# Fitting a nanobody to a charged helical face

An exposed helix poses an awkward chemical problem. At this site, a small nonpolar patch of proline, leucine and alanine lies among charged side chains, with a loop alongside. Covering nonpolar surface is generally favorable, but taking water away from the neighboring charges is costly unless the binder supplies polar partners.

The target is a PD(D/E)XK endonuclease domain-containing protein from Natrialbaceae, and the binder is a nanobody. Every structure and outcome here is computed, and none comes from a binding measurement.

Target sequence: MSSGESTNEKGERNEREAANILGRVYGKGNVDKVDAYSNTDPLGFIDVLAAKDPWPVRFVQVKTNRFPPKQQLEYAATADKFDESVCPEVWVRVDREGWRFYEFVGEPGEWHCYLEMDTCDYEATVEAFREAVGFYGGGT

Starting nanobody: QVQLQESGGGLVQAGGSLRLSCAASGNDISDYVTGWYRQAPGKEREFVAGIYARSTVYADSVKGRFTISRDNAKNTVYLQMNSLKPEDTAVYYCAAYDTRIKEDYWGQGTQVTVSS

Predicted complex (target, then binder):
């Protein structure tokens, strides 16, 4: 039986987990969650960011269970506005399966899943993400 | 504001083909995420296909049969519908999504009816 957790509570938990995963790789001081009610999120895309000089800033949108085709295209249109200083990503937490990690591919302008977990084990996820991206935020 | 006008709907036999057009005026259609939606009687409106830049996406139910495309010179988005089935019968709507204000602009719809 699920915890009875509301949709908002589950979303917040998944955002915290994403921030924690990023913190394990980038260092906790280099990761920040963006306040949903902040006027500083002009594109409405960023849930968590990670920045570590001299690498590009990683912008992460966190989703729960689904990344529907319409949203994929809408988010692609938003991600396409960033230049090489930013690495936009979408991370999808799928109940009982684990995280799917998507990067934006500017040509043809779509999302590519570069890491798909088959476990919800937090430590396994941290290590898989570390191996997939190394210690710097998303180069070409 | 962008204004959209659909055309190309009609009656077609199962297995047949039809091409819908969505002509835009007021703004360049290439500045929007453009998509096709459909609504069958008694059902919710559902996403069919979308295009932005060179990227396209499709609902699973139409993938492989429908193709969305855009002609910037004509400021028009198309939906080529092949291998049509009775289940494709619906009013088809064109929509343009402005990512900055997160709002859709809608056409009035065009009827597609697929007979068995």
């Amino acid at each position: 039986m699920s915890s009875g957790e509301s949709t908002n509570e589950k979303g917040e938990r998944n955002e915290r987990e994403a921030a924690n995963i990023l913190g394990r790789v980038y260092g906790k001081g280099n990761v920040d969650k963006v306040d949903a009610y902040s006027n500083t999120d002009p594109l409405g895309f960023i849930d968590v960011l990670a920045a570590k000089d001299p690498w590009p800033v990683r912008f992460v949108q966190v989703k729960t269970n689904r990344f529907p085709p319409k949203q994929q295209l809408e988010y692609a249109a938003t991600a396409d506005k960033f230049d090489e200083s930013v690495c936009p990503e979408v991370w999808v937490r799928v109940d009982r399966e684990g995280w799917r990690f998507y990067e934006f591919v500017g040509e043809p302008g779509e999302w590519h899943c570069y890491l798909e977990m088959d476990t919800c084990d937090y430590e396994a996820t941290v290590e898989a993400f570390r191996e997939a991206v190394g210690f710097y935020g998303g180069g070409t | 504001q962008v204004q959209l006008q659909e055309s190309g709907g009609g009656l077609v036999q199962a297995g047949g083909s039809l091409r819908l057009s969505c002509a835009a005026s007021g703004n360049d259609i290439s500045d929007y995420v453009t998509g096709w939606y459909r609504q069958a009687p008694g059902k919710e409106r559902e996403f069919v296909a979308g295009i932005y830049a060179r990227s396209t996406v499709y609902a699973d139910s139409v993938k492989g049969r429908f193709t969305i495309s855009r002609d910037n010179a004509k400021n028009t988005v198309y939906l080529q519908m092949n291998s049509l089935k009775p289940e494709d019968t619906a009013v088809y709507y064109c929509a343009a999504y402005d990512t900055r204000i997160k709002e859709d602009y809608w056409g009035q719809g065009t009827q597609v009816t697929v007979s068995s």

Numbering runs sequentially along each chain, without an antibody scheme. CDR1, CDR2 and CDR3 are the nanobody's variable loops, and the framework supports them.

At the start, binder V33, Y37, F47, Y52, V57 and Y97 meet the target helix between P69 and D80, while binder R54 and S55 reach the target loop at E107 and G109. Each step makes several replacements in the parent, the best design so far. Replacements always refer to the binder.

## Step 1. Y52M, R54K, S55R, Y58V

All four positions lie in CDR2. Y52 rests on target L73, A77 and D80, R54 forms a salt bridge with target E107, S55 hydrogen-bonds to the backbone of target G109, and Y58 grazes target P69.

The variant is a poorer predicted binder, so the parent stays. It has no reliable placement on the target. Losing the flat ring at 52 or crowding the loop with arginine could be responsible, but no contacts are available to check either idea.

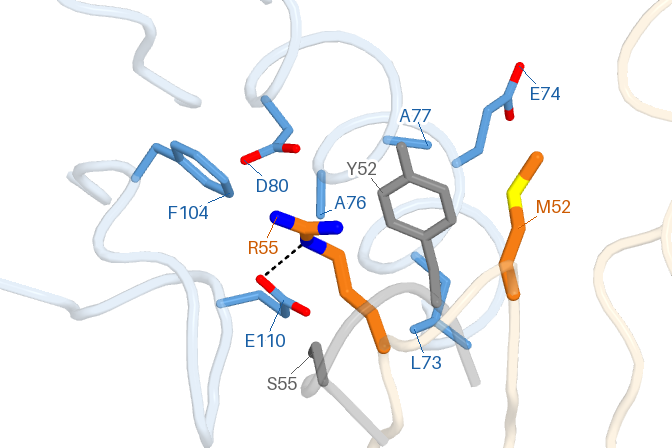
S55R and Y52M are shown near target L73, A77, D80 and E110, with old side chains gray, new ones orange and target residues blue. Each close-up shows one of several predicted models, with close polar atoms joined by dashes; the text goes by what most predictions agree on, which may be fewer bonds.

## Step 2. V33Y, R54M, D104Q

V33 in CDR1 touches target L73, and R54 pairs with target E107. D104 in CDR3 has no steady partner.

The result is a far poorer predicted binder and is dropped. Its position on the target is uncertain. Tyrosine may be too large for the valine's space, and methionine cannot keep a salt bridge.

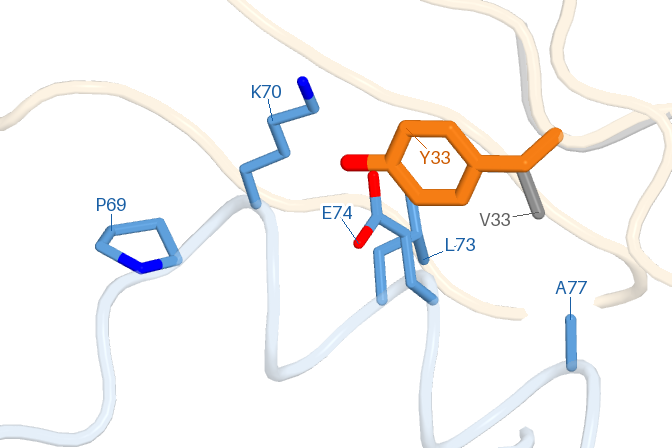
V33Y is overlaid on the parent's pose beside target K70, L73 and E74.

## Step 3. G50S, R54N, S55L, D104S

G50 in CDR2 only brushes target L73. R54 and S55 make the polar links to the target loop, and D104 has no consistent contact.

This too is a far poorer predicted binder, with no dependable pose, and the parent stands. Removing both the charge at 54 and the hydroxyl at 55 may loosen the hold on the loop.

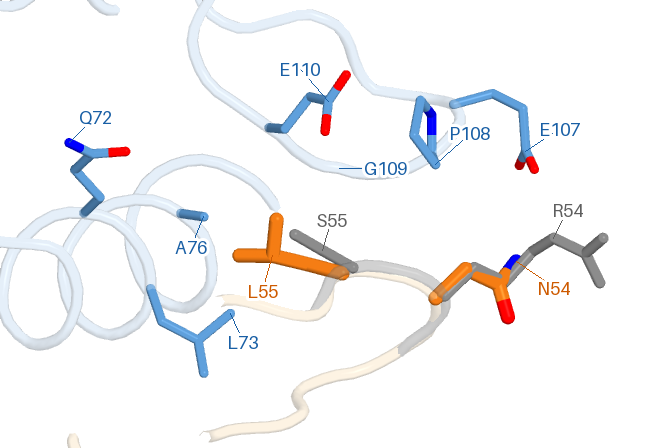
S55L and R54N are overlaid on the parent's pose near target E107, P108 and G109.

## Step 4. Y52K, V57P, Y58D, Y97M

These residues all face the target helix. Y52 covers target L73, A77 and D80, V57 in CDR2 meets target P69 and L73, Y58 skims P69, and Y97 in CDR3 lies against target E74.

The set gives a far poorer predicted binder and is discarded. No trustworthy pose emerges. Plausibly, too much aromatic surface is lost, and proline may distort the CDR2 backbone.

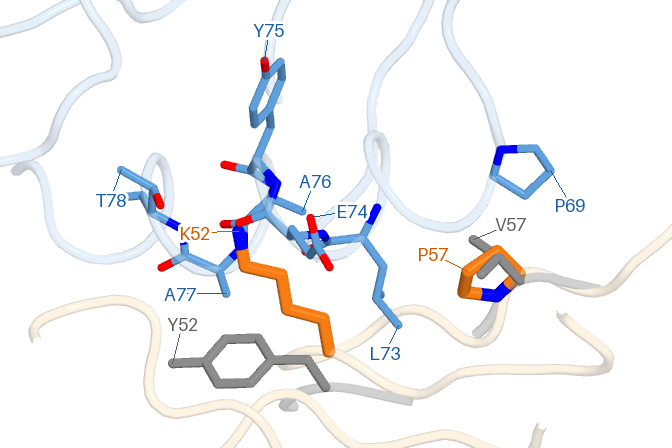
Y52K and V57P are placed on the parent's pose near target P69, L73 and A77.

## Step 5. Y52F, Y58V, T99Q, K102R

Y52 sits on the target helix, while the other contacts are slight. Y58 is near target P69, and in CDR3, T99 is near target E74, A77, T78 and K81, and K102 near target L43 and G44.

The variant is a poorer predicted binder and is not kept. Its pose is unresolved. Phenylalanine lacks only tyrosine's hydroxyl, but with three accompanying changes we cannot blame that group.

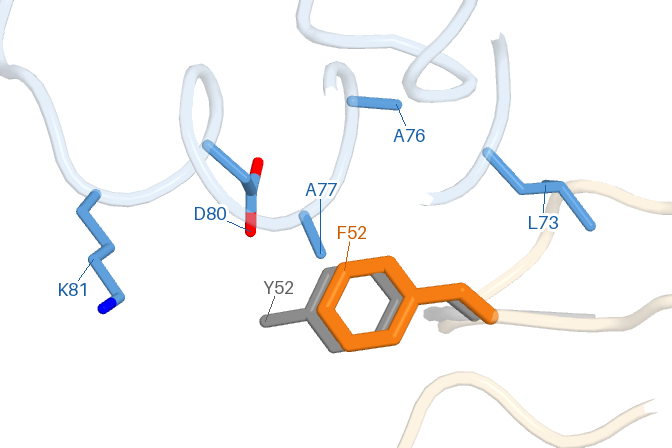
Y52F is shown with target L73, A76, A77, D80 and K81.

## Step 6. Y52W, R54N, Y58F

In the parent, Y52 lies across target L73, A77 and D80, R54 bridges to target E107, and Y58 just reaches target P69.

This is a better predicted binder and becomes the parent. W52 covers target A76, A77 and D80 and hydrogen-bonds to D80. N54 hydrogen-bonds to target E107 and lies against P108, with which it shares a backbone hydrogen bond. F58 remains peripheral.

Small alanines leave room for a broad ring, and tryptophan's NH can satisfy a nearby carboxylate. That fit may help, although the three replacements are judged together.

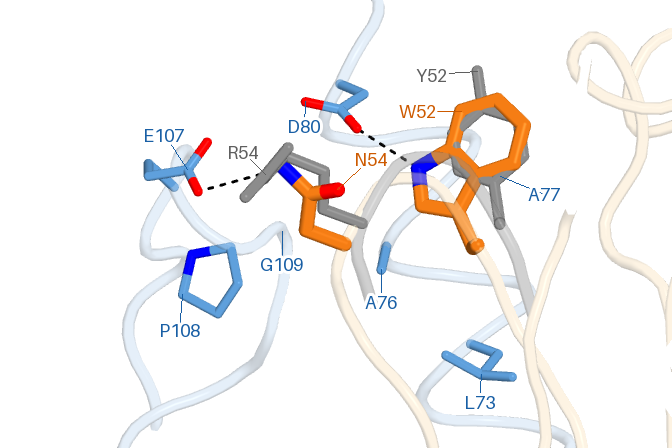
Y52W and R54N are shown with target A76, A77, D80, E107 and P108.

## Step 7. W52Y, N54R

Two starting residues return. They replace W52, which touches target A76, A77 and D80, and N54, which engages target E107 and P108.

The reversal makes a poorer predicted binder, so W52 and N54 stay. Y52 keeps the same partners as tryptophan, and R54 retains the P108 contacts while bridging to E107. The contacts therefore do not explain the loss. Since F58 is unchanged, the W52 and N54 pair has an advantage in this setting.

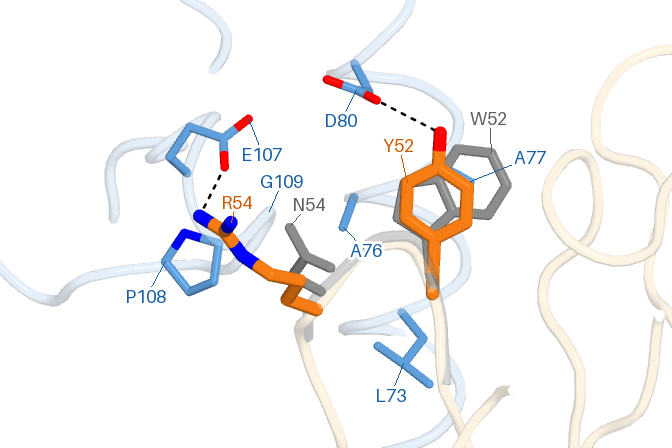
W52Y and N54R appear beside target A76, A77, D80, E107 and P108.

## Step 8. I51V, W52Y, N54R

The same reversals, of W52 on the helix and N54 on the loop, are joined by a shortening of I51, a CDR2 residue that grazes target L73.

Again the variant is a poorer predicted binder, and the parent is retained. Y52 touches target A77 and D80 without a hydrogen bond, and R54 has only its E107 salt bridge. The lost links to target A76, D80 and P108 may contribute.

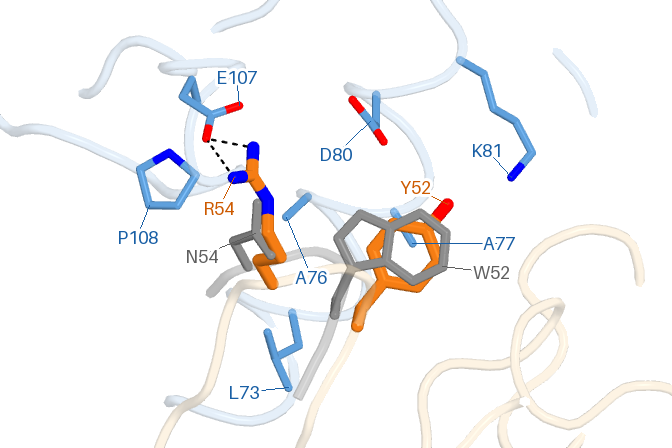
W52Y and N54R are drawn with target A77, D80, E107 and P108.

## Step 9. A53Y, S55T, F58N, R100E

S55 hydrogen-bonds to the target backbone at P108 and G109. The others make glancing contacts: A53 in CDR2 with target D80 and P108, F58 with target P69, and R100 in CDR3 with target K81.

The outcome is a poorer predicted binder, which is set aside. T55 still bonds to the loop and reaches target L73, while Y53 and N58 add little. E100 gains a salt bridge to K81, but the parent's bridge from binder D104 to target K70 disappears. The new ion pair may not repay that loss.

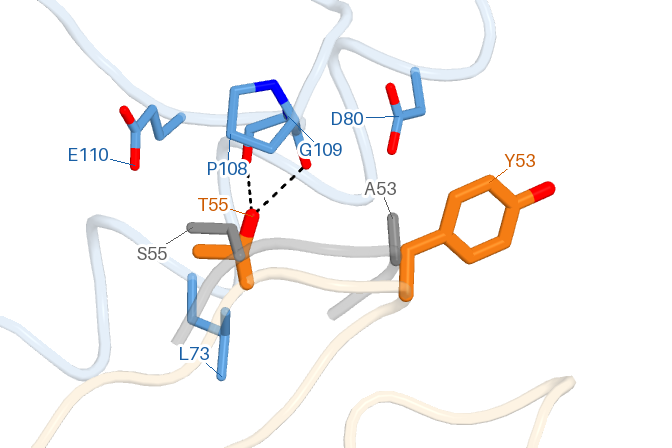
S55T and A53Y are shown near target L73, D80, P108 and G109.

## Step 10. W52Y, S55Y

W52 occupies the target surface at A76, A77 and D80, and S55 holds the target backbone at P108 and G109.

This pair yields a poorer predicted binder and is not carried forward. Y55 hydrogen-bonds to target D80 and also contacts F104, P108 and G109, but the backbone bonds are gone. Y52 touches target L73 and A77, and binder T99 leaves A77. The added bulk perhaps fails to make up for the contacts given up.

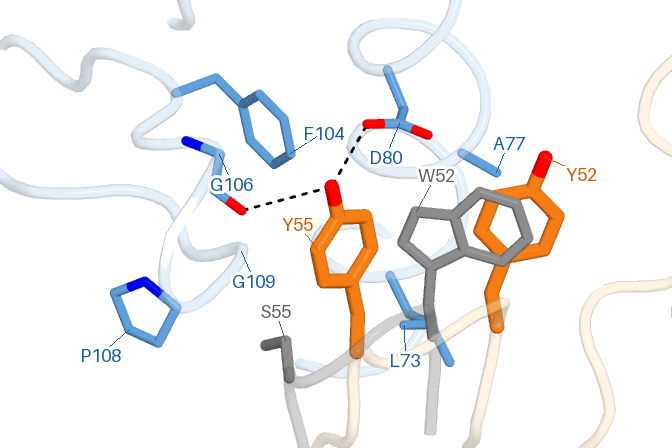
S55Y and W52Y appear with target L73, A77, D80, F104 and P108.

## Step 11. S55Y, V57L

Tyrosine again replaces the loop-binding S55, now with W52 retained. V57, which rests on target P69 and L73, grows by one carbon.

The variant is a better predicted binder and takes over as parent. L57 reaches target Q72 as well as P69 and L73. Y55 covers target A76, A77, D80 and G109 and hydrogen-bonds to D80.

The whole pose shifts. Binder W52 moves from target A76 to L73 and E74, and binder V33 meets target K70 as framework Y37 and F47 stop resting on it. Leucine's longer reach may favor this seating, though this step alone cannot separate the two replacements.

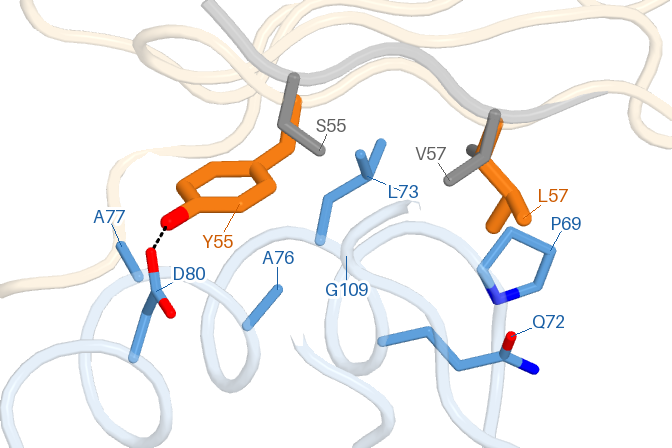
S55Y and V57L are shown with target P69, Q72, L73 and D80, with the earlier binder overlaid on the variant's pose.

## Step 12. T99R, D104Y

In the current parent, T99 lies against target E74, and D104 forms a salt bridge with target K70.

Changing both gives a far poorer predicted binder, so the parent stays. The pose moves, and binder W52 trades target L73 and E74 for A77. Y104 hydrogen-bonds to target K70 and E74 but carries no charge. R99 bonds to the backbone of target A77 yet sits close to the positive K81. A lost ion pair and a new repulsion probably outweigh the added hydrogen bonds.

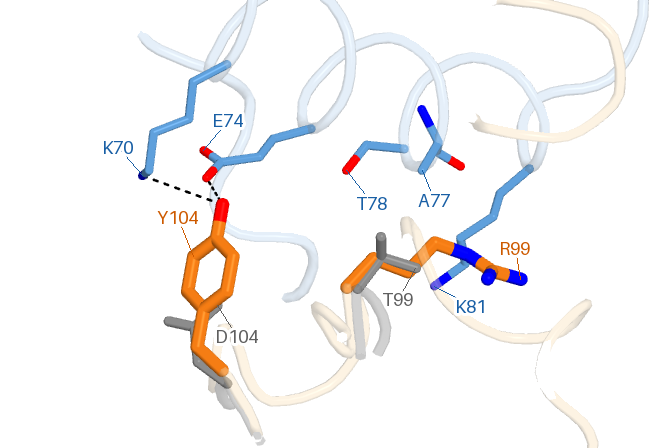
T99R and D104Y are shown with target K70, E74, A77 and K81, with the earlier binder overlaid on the variant's pose.

## Step 13. I51V, W52Y, N54R, Y55S

I51 brushes target L73, W52 rests on target L73 and E74, and N54 now lacks a steady partner. Y55 covers target A76, A77, D80 and G109.

This combination is a better predicted binder and becomes the parent. Y52 spans target L73, E74 and A77. R54 forms a salt bridge with target D80 and hydrogen-bonds to the G106 backbone. S55 bonds to the backbone of target G109, and V51 stays marginal. Shrinking residue 55 may open the way for arginine to reach D80.

Compare step 8, whose sequence differs only in having valine at 57. That variant falls below an earlier parent, whereas this one passes a later parent. The comparison isolates a predicted benefit of V57L in this background.

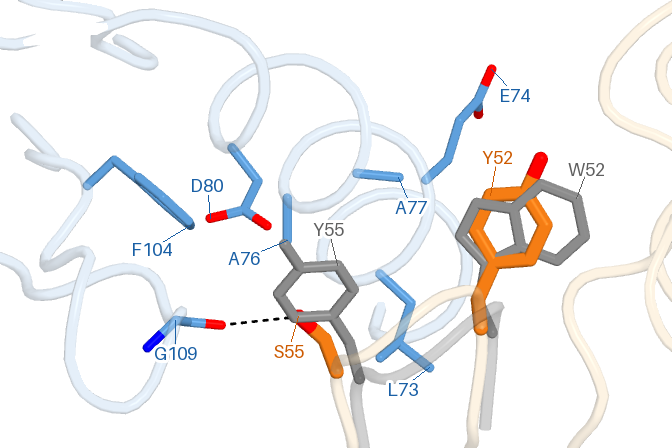
Y55S and W52Y are drawn near target L73, E74, A77, D80 and G109.

## Step 14. V51I, T99L, D104Y

V51 lightly touches target L73, T99 contacts target E74, and D104 pairs with target K70.

The variant is a far poorer predicted binder and is dropped. It has no credible pose to inspect. By inference, K70 loses its countercharge, and leucine may be an unsuitable neighbor for the charged E74.

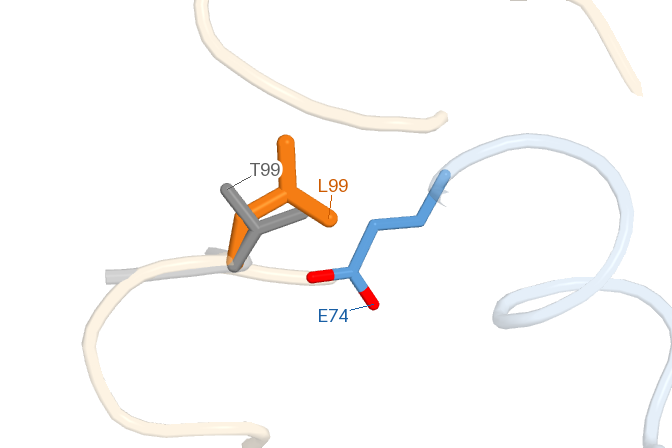
T99L is overlaid on the parent's pose beside target E74.

## Step 15. Y52E, Y97P, D104E

Y52 covers target L73, E74 and A77. Y97 lies along target K70, the salt-bridge partner of D104.

A far poorer predicted binder results, with no settled placement, and the parent is unchanged. Glutamate at 52 may repel target E74, and proline removes a ring while constraining CDR3. E104 keeps its charge, so it may contribute little to the loss, but its effect is not isolated.

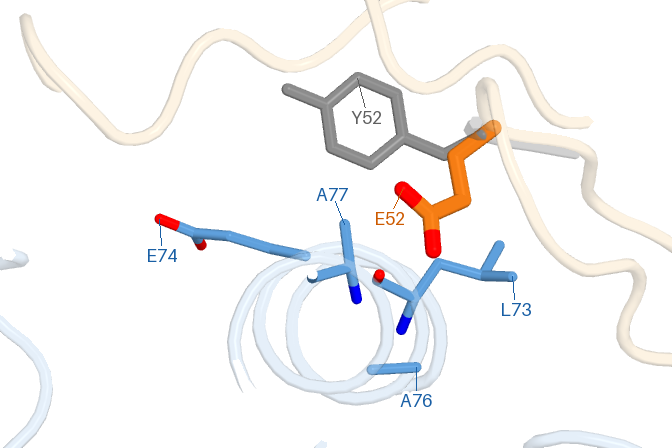
Y52E is placed on the parent's pose near target L73, E74, A76 and A77.

## Step 16. Y52A, L57I, T99N

Y52 spans target L73, E74 and A77, L57 meets target P69, Q72 and L73, and T99 touches target E74.

This is a far poorer predicted binder and is discarded. In a shifted pose, I57 keeps leucine's partners, but A52 reaches only A77 and N99 makes only faint contact. Binder V33 loses target K70 and E74, while binder R54 rearranges its hydrogen bonds. Removing the ring at 52 is a likely cause, since it uncovers the middle of the helix.

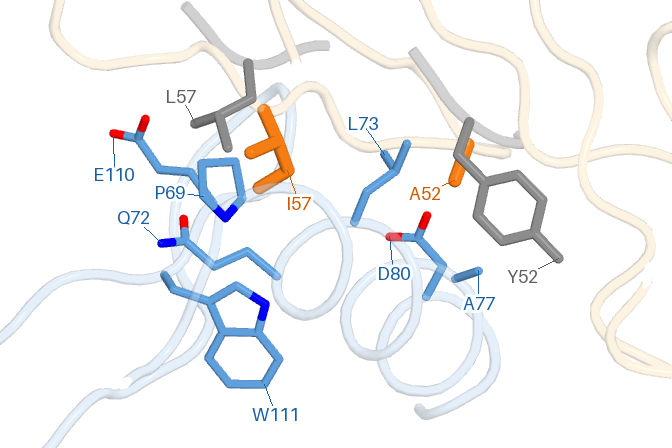
L57I and Y52A are shown with target P69, Q72, L73 and A77.

## Step 17. T99I, D104S

The replacements act on T99, next to target E74, and D104, paired with target K70.

The variant is a far poorer predicted binder, and the parent stands. Its pose cannot be assigned reliably. Serine cannot supply the negative charge and isoleucine lacks threonine's hydroxyl, so either change could matter.

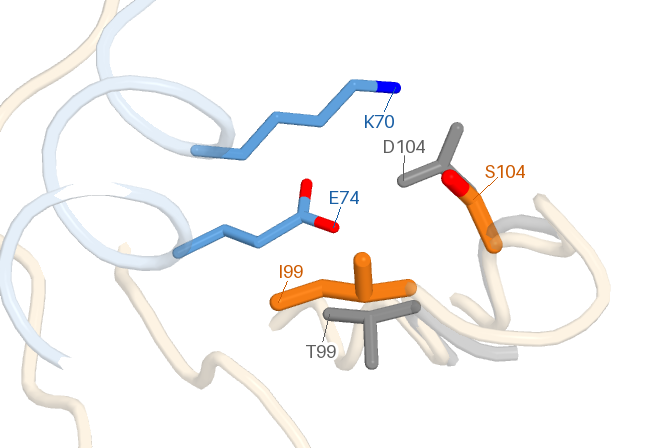
T99I and D104S are overlaid on the parent's pose beside target K70 and E74.

## The resulting design

The best design is that of step 13, a far better predicted binder than the start, with a confidently modelled interface. Its net replacements are only I51V, V57L and Y58F.

Final nanobody: QVQLQESGGGLVQAGGSLRLSCAASGNDISDYVTGWYRQAPGKEREFVAGVYARSTLFADSVKGRFTISRDNAKNTVYLQMNSLKPEDTAVYYCAAYDTRIKEDYWGQGTQVTVSS

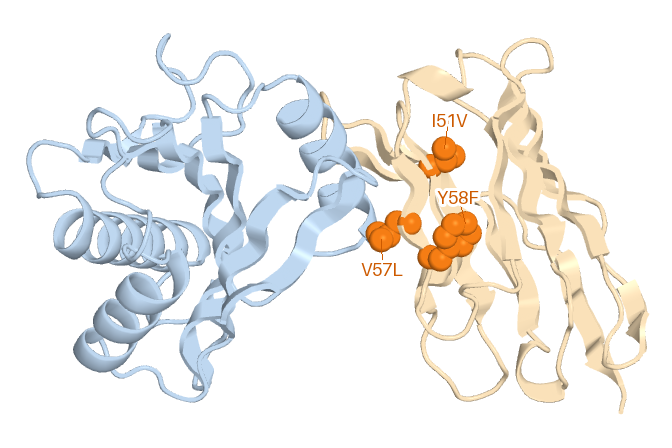
The whole final complex has the target in pale blue and the binder in pale orange, with side chains that differ from the start as orange spheres.

## What this target wants from a binder

The predictions favor nonpolar cover around target L73, supplied by binder V33, an aromatic ring at 52 and leucine at 57, with framework F47 against target P69. Leucine 57 has the clearest individual support. Tyrosine and tryptophan both serve at 52, depending on their neighbors.

Around that patch, the predictions favor complementary charges: binder R54 for target D80, binder K102 for target E74, and binder D104 for target K70. Binder Y97 and T99 lie against target K70 and E74 respectively, and a small serine at 55 bonds to the target loop's backbone.

The changes to avoid are less certain, because each comes with other replacements. The predictions disfavor designs that remove the ring at 52, replace T99 or D104, put proline at 57 or 97, or bring a positive charge close to target K81. They also show that a replacement should be judged in context, since the same CDR2 residues fare differently once position 57 changes.